Designing an antibody Fv against a Desulfobulbus DUF2281 protein

The target is a DUF2281 domain-containing protein from Desulfobulbus: MTSTAKPATIINYDILEDLALFLEQYDQLTHEIQQAQVQLDSSPALDPGSPGYEKREEWRTWLHIQIQSKQKAREKLVTALRDQHIQIENLPE

The starting Fv, numbered sequentially along each chain: VH: QVQLQESGPGLVKPSQTLSLTCSFSGFLIFLLPIIIGWIRQPSGKGLEWLAHIDSDDDKEYNPSLKSRLTISKDTSKNQVSLKITSVTAADTAVYFCARGNDGSGFFISWGQGTLVTVSS VL: DIQMTQSTSSLSASVGDRVTITCRASQSVSYFLNWYQQKPGKAVKLLIYWANALQSGVPSRFSGSGSGTDYTLTISSLQQEDFATYFCQQGYEYPWTFGQGTKLEIK

In silico complex, binder last:
């Protein structure tokens, strides 16, 4: 088996600060998604007519919106980097 | 954390307009789904939310101050600015800028603050 | 506007103590309650969001609880670096409002 040496990875110094901001934002969005799911799991739907039904449904709806919008925001971040010809592999789910 | 830095005049005379600038590191910050807000704190007192602006240029103002406040962003300079017109001694405070995620209802990271004194 | 009241303005404690700080909203804020730490000359730090979510990088000795109008921040074993002023904030409706703060002082 022959092996080949990998070429050096070239990193533009000017993008390092932007990559740090991307990672901070991506990780914060991921944390908020996870916490919204925790809250959803601990706040199950109530039967209509139950005391607190309307407040519970408002909270659950808001949590679903948080998850969906923040998942889309992470996708926009990845797309924005790809438009700058930057691709990051192994990003957490 | 995103590095935020407030810049202000230090001293402003009554009736003048106070202008504040929040500066950020990084080219990509205005592509992010964030809000940038301004909060102030008079000496020895609590925090007062003033305004915030999101990456789509949607703005929210504290209604008690709305007629005097203007928040704006300049993407070419990586800056968010706040103007407060017709200042009085009641506007003397430390002014903070802060970043949060759009829709989350809180601020993740804050600047160090800048003191503005309104005095003759 | 929703008033946020921290009934205790100053609290004395020793390292190792369990400390509880309370915050009451004038109407329900439905878990949209956040906690911040402020030290002189330092940037304000987010501790807890949405009543009980611990922000990344915040020590696990900090916890939040409550719902509706009544919320608490707990520090399970006070450390030297925890002497600061603590603010609650509601993000339920505009204007977003803060409590007046609770200063935690060394005994």

All structures and binding outcomes here are computational predictions, not measurements.

Round 1 makes heavy-chain G26N and G103A. Gly26 grazes target Glu17 and Asp18, and Gly103 has a backbone hydrogen bond to target Gln66. Do these changes help or harm binding?

Prediction: They harm it, so the starting design remains the template, the best design so far. Ala103 loses the hydrogen bond, Asn26 adds nothing, and heavy-chain Leu28 no longer rests against target Asp18. Replacing flexible glycines may shift the loops.

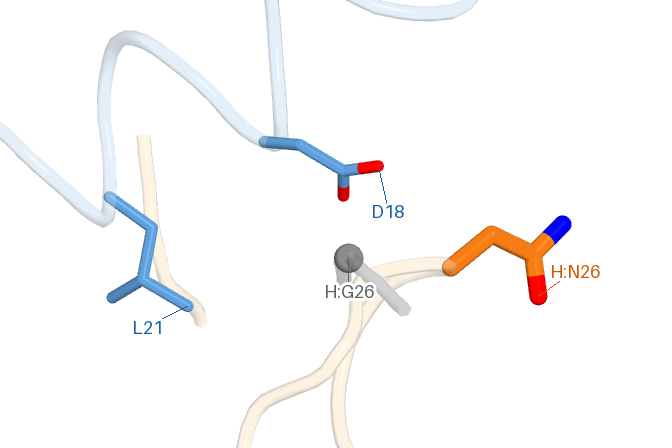
Heavy-chain G26N, with the old residue gray, the new one orange, and target Asp18 and Leu21 blue. The close-ups each come from a single predicted structure, whose polar contacts are dashed; the text follows the consensus of the predictions, so the two can differ.

Round 2 makes heavy-chain N101G and G103D. Asn101 hydrogen-bonds to target Gln25 and Glu32, and Gly103 to target Gln66. How would the pair affect the interaction?

Prediction: It likely makes little difference, and the template stays. Those bonds disappear, while heavy-chain Leu31 reaches target Phe22, a nonpolar contact that may compensate.

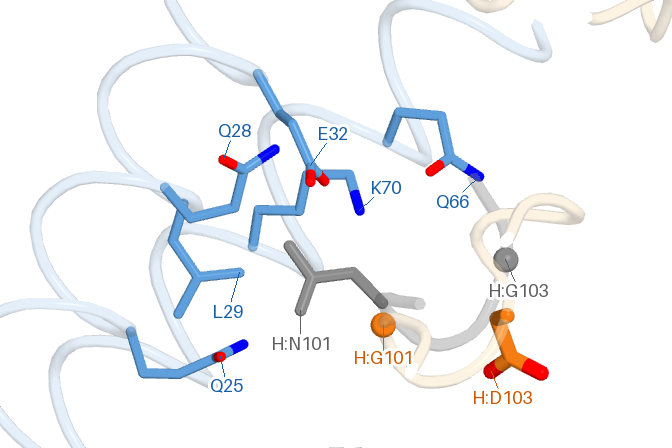
Heavy-chain N101G and G103D with target Gln25, Glu32 and Gln66.

Round 3 makes heavy-chain L31F and F106L. Leu31 brushes target Ala80, and Phe106 lies against target Glu32. What outcome would you anticipate?

Prediction: A decline, so both are dropped. Phe31 only skims target Lys76, and Leu106 has no lasting contact. Heavy-chain Asn101 loses its bond to target Gln25, and light-chain Trp50 leaves target Glu32. The Phe106 ring may support its neighbors, though either change could be responsible.

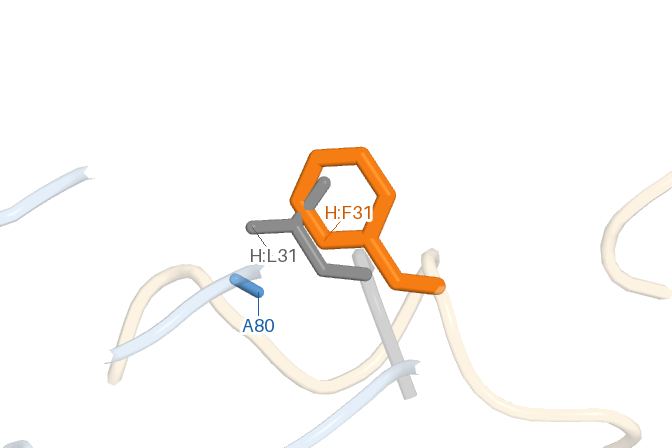
Heavy-chain L31F with target Ala80.

Round 4 makes light-chain S56K and Y92K. Ser56 lightly touches target His31, as Tyr92 does target Lys55 and Glu58. Relative to the template, would binding rise or fall?

Prediction: Probably neither, and the template stays. Lys56 meets target His31 and forms a salt bridge with target Asp27, while Lys92 finds no partner. An exposed charge pair may gain little over contact with water.

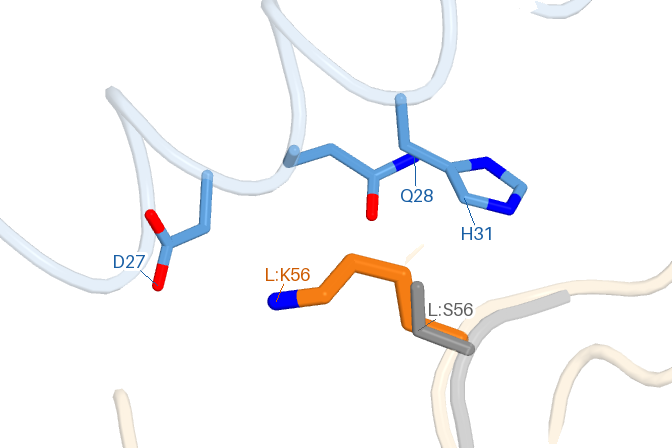
Light-chain S56K with target Asp27, Gln28 and His31.

Round 5 makes heavy-chain L28F and I108H. Leu28 touches target Asp18 and has a backbone hydrogen bond to it, while Ile108 rests on target Gln28. Does this pair help or harm?

Prediction: It helps, and both changes enter the template. Phe28 settles among target Leu21, Phe22 and Leu77, and His108 keeps the Gln28 contact. Heavy-chain Phe27 and Asn101 also reach target Gln84 and Leu29, respectively. A larger ring filling a hydrophobic patch is a plausible reason, but His108 may contribute too.

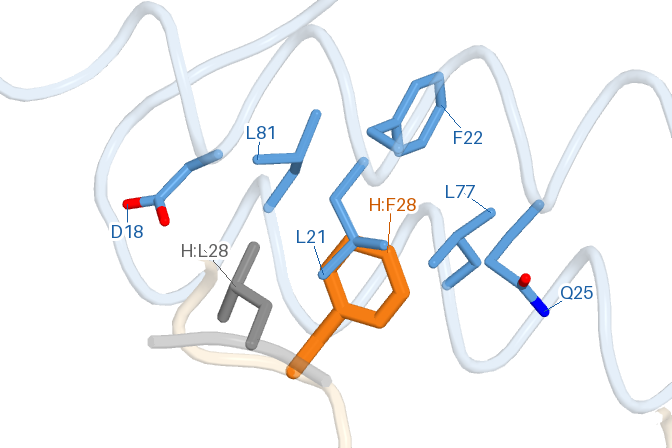
Heavy-chain L28F with target Asp18, Leu21, Phe22 and Leu77.

Round 6 makes heavy-chain F27L. Phe27 lies against target Asp18, Ala80 and Gln84, with a backbone hydrogen bond to that aspartate. How would leucine alter the interaction?

Prediction: Hardly at all, so Phe27 stays. Leu27 gives up the packing but keeps the bond, and heavy-chain Phe28 reaches target Leu81. The ring at position 27 appears dispensable.

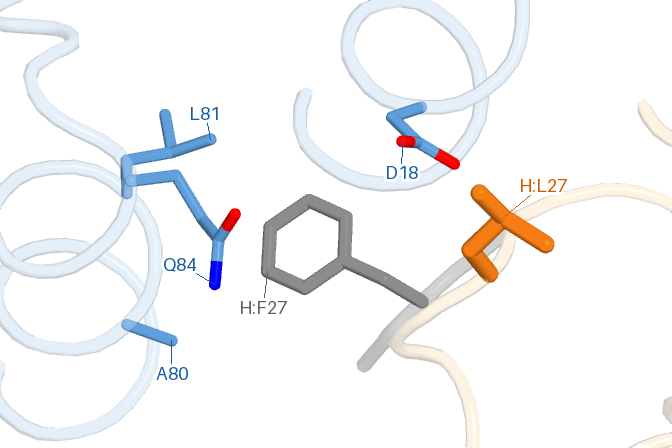
Heavy-chain F27L with target Asp18, Ala80, Leu81 and Gln84.

Round 7 makes heavy-chain N101G and H108G. Asn101 bonds to target Gln25 and Glu32 and touches target Leu29, while His108 sits on target Gln28. If you tried both, what would you expect?

Prediction: A large decline, and neither is kept. Both glycines lose hold of the target, and heavy-chain Phe27 parts from target Asp18. Since N101G is tolerated in round 2, the likelier cause is losing His108, or both side chains together.

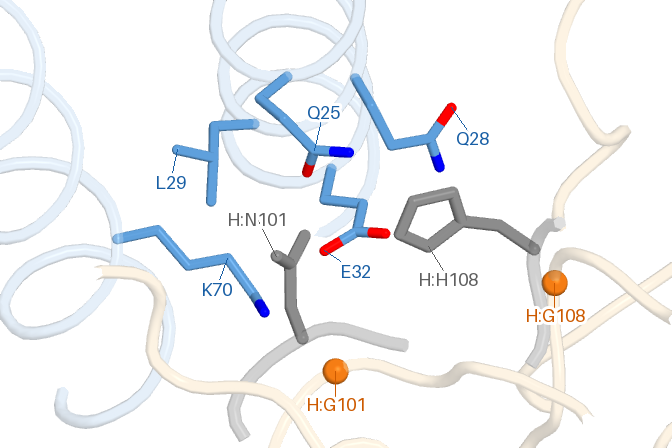
Heavy-chain N101G and H108G with target Gln25, Gln28, Leu29 and Glu32.

Round 8 makes heavy-chain L32I. Leu32 nestles against target Gln25, Lys76 and Leu77. Would isoleucine raise or lower binding relative to the template?

Prediction: Raise it, most likely, and Ile32 joins the template. It contacts target Gln25, Ala73 and Leu77. Heavy-chain Ile29 now reaches target Gln25, and the backbone bond to target Asp18 moves from heavy-chain Phe27 to Gly26. Isoleucine is the same size as leucine but branches nearer the backbone, which may seat the loop better against the target's helices.

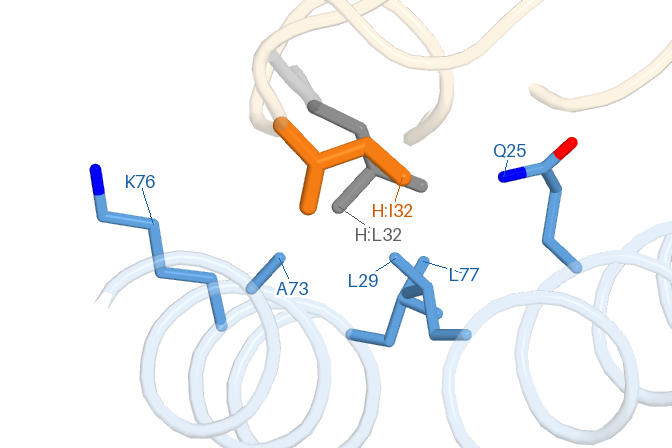
Heavy-chain L32I with target Gln25, Ala73, Lys76 and Leu77.

Round 9 makes heavy-chain F28I and light-chain Y49N. Phe28 touches target Asp18, Leu21, Phe22, Leu77 and Leu81. Tyr49, a framework residue, lies along target His31, Glu32 and Gln35 and hydrogen-bonds to the histidine. Is binding helped or harmed?

Prediction: Harmed, so the template stands. Ile28 loses target Asp18 and Leu81, and Asn49 keeps only hydrogen bonding to target His31. The smaller side chains probably cover too little surface, although their effects cannot be separated.

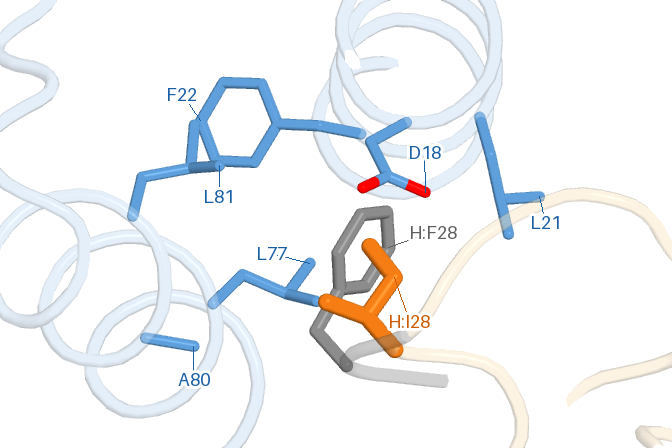
Heavy-chain F28I with target Leu21, Phe22, Leu77 and Leu81.

Round 10 makes heavy-chain G105K and light-chain A53S. Gly105 has no stable contact, and Ala53 rests against target Gln35. What would these changes do to the interaction?

Prediction: They would strengthen it, and both are carried forward. Lys105 lies against target Trp62, while Ser53 keeps its packing and adds hydrogen bonds to target Gln35 and Gln39. Lysine's long chain suits an aromatic face and a hydroxyl suits glutamine amides, so either could explain the gain.

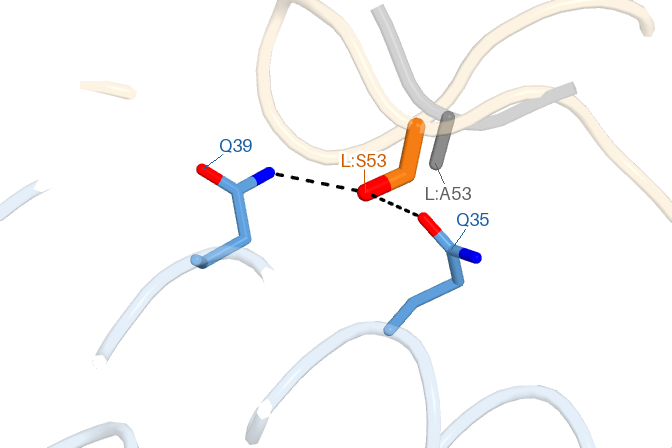
Light-chain A53S with target Gln35 and Gln39.

Round 11 makes light-chain N52Y and S56H. Asn52 hydrogen-bonds to target Gln39, and Ser56 now sits against target His31. What result would you anticipate?

Prediction: Essentially no change, and neither is adopted. Tyr52 merely grazes target Gln39, and His56 keeps the histidine contact. The lost bond may matter little because light-chain Ser53 also engages that glutamine.

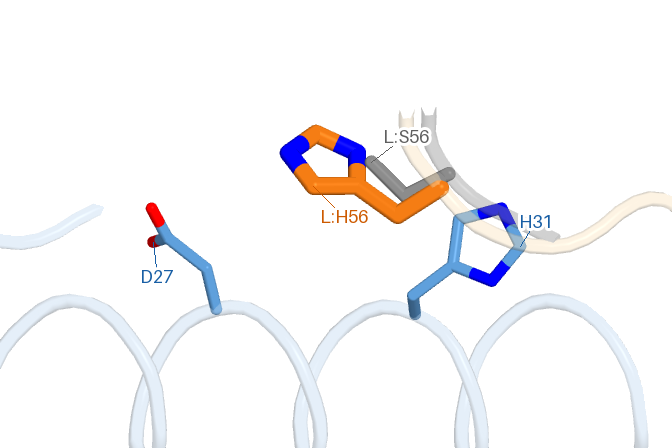
Light-chain S56H with target Asp27 and His31.

Round 12 makes heavy-chain P33D. Pro33 touches target Ala73. Compared with the template, would binding go up or down?

Prediction: Likely neither, so Pro33 remains. Asp33 keeps that contact and adds a salt bridge to target Lys76. The cost of stripping water from the charges may cancel their attraction.

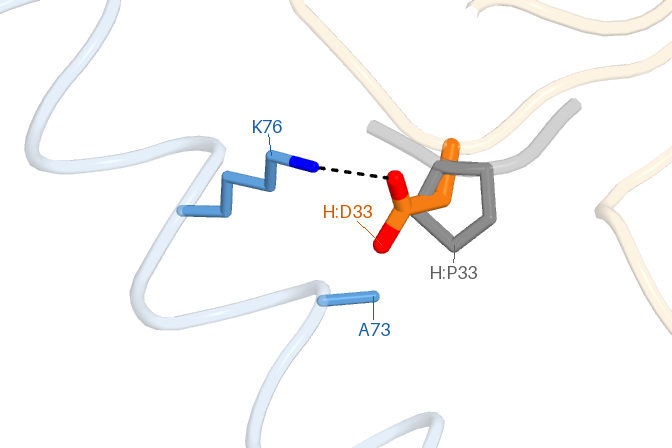
Heavy-chain P33D with target Ala73 and Lys76.

Round 13 makes light-chain Y31H. Tyr31 leans on target Trp59. Does histidine help or harm?

Prediction: Neither, really, and Tyr31 stays. The new histidine meets the same tryptophan, suggesting that a smaller ring suffices.

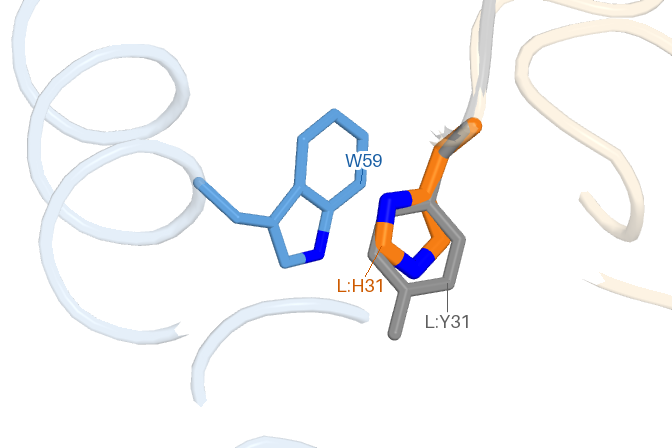
Light-chain Y31H with target Trp59.

Round 14 makes heavy-chain I32V and light-chain N52S. In the template, Ile32 contacts target Gln25, Lys76 and Leu77, and Asn52 bonds to target Gln39. How would the interaction respond?

Prediction: It likely holds steady, and the template is unchanged. Val32 retains only target Leu77, while Ser52 preserves the hydrogen bond. Valine shares isoleucine's early branching, which may matter more here than reach.

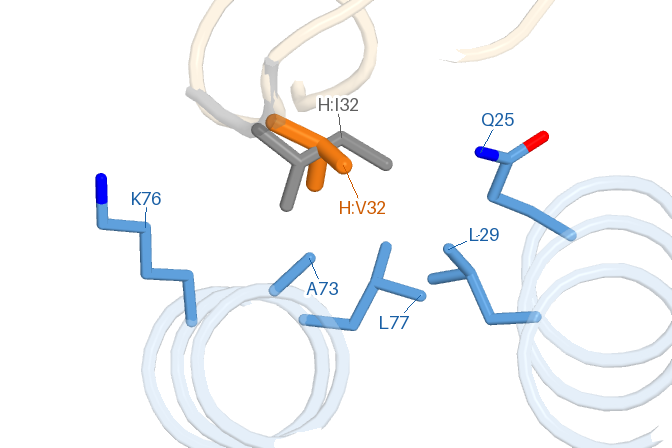
Heavy-chain I32V with target Gln25, Lys76 and Leu77.

Round 15 makes heavy-chain R99I and F106N. Arg99 forms a salt bridge with target Glu24 and a hydrogen bond with target Gln25, while Phe106 rests on target Glu32. What would you expect from this pair?

Prediction: A large decline, so both are discarded. Neither new residue keeps a contact with the target. Isoleucine cannot replace arginine's polar bonds and asparagine lacks the ring's broad surface, so both losses may contribute.

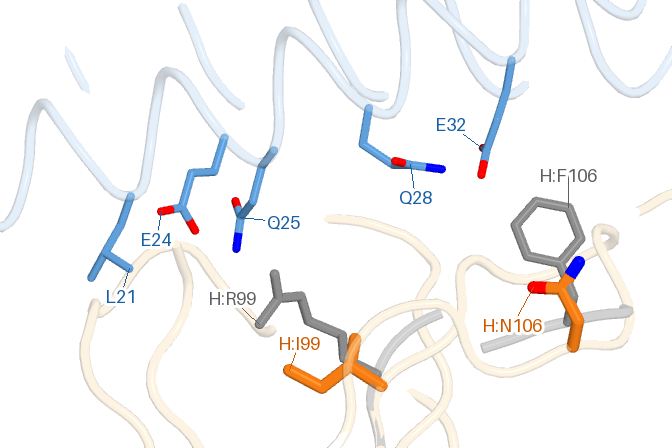
Heavy-chain R99I and F106N with target Glu24, Gln25 and Glu32.

The best design is the template from round 10, carrying heavy-chain L28F, L32I, G105K and I108H with light-chain A53S. It is predicted to bind far better than the start, with a confidently modelled interface.

Its sequence: VH: QVQLQESGPGLVKPSQTLSLTCSFSGFFIFLIPIIIGWIRQPSGKGLEWLAHIDSDDDKEYNPSLKSRLTISKDTSKNQVSLKITSVTAADTAVYFCARGNDGSKFFHSWGQGTLVTVSS VL: DIQMTQSTSSLSASVGDRVTITCRASQSVSYFLNWYQQKPGKAVKLLIYWANSLQSGVPSRFSGSGSGTDYTLTISSLQQEDFATYFCQQGYEYPWTFGQGTKLEIK

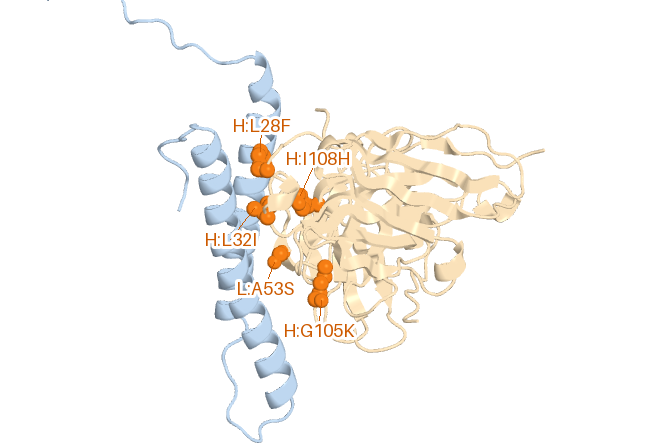
The final complex, with the target pale blue, the binder pale orange and the changed side chains as orange spheres.

The predictions favor a binder that covers the hydrophobic patch at target Leu21, Phe22 and Leu77, using an aromatic ring at heavy-chain 28 and a beta-branched residue at heavy-chain 32. Along the polar stretch of target Glu24, Gln25, Gln28 and Glu32, they favor heavy-chain Arg99 for charge pairing and Phe106 and His108 for packing. They also favor heavy-chain Lys105 against target Trp62, light-chain Tyr49 at target His31, and a small hydrogen-bonding residue at light-chain 53 for target Gln35 and Gln39. Except for Ile32, these preferences rest on paired changes.

The predictions argue against shrinking those rings, removing the arginine, or replacing heavy-chain Gly26 and Gly103 together. Heavy-chain 27 and 33 and light-chain 31, 52 and 56 tolerate the alternatives tried, and added salt bridges to target Asp27 or Lys76 bring no predicted gain.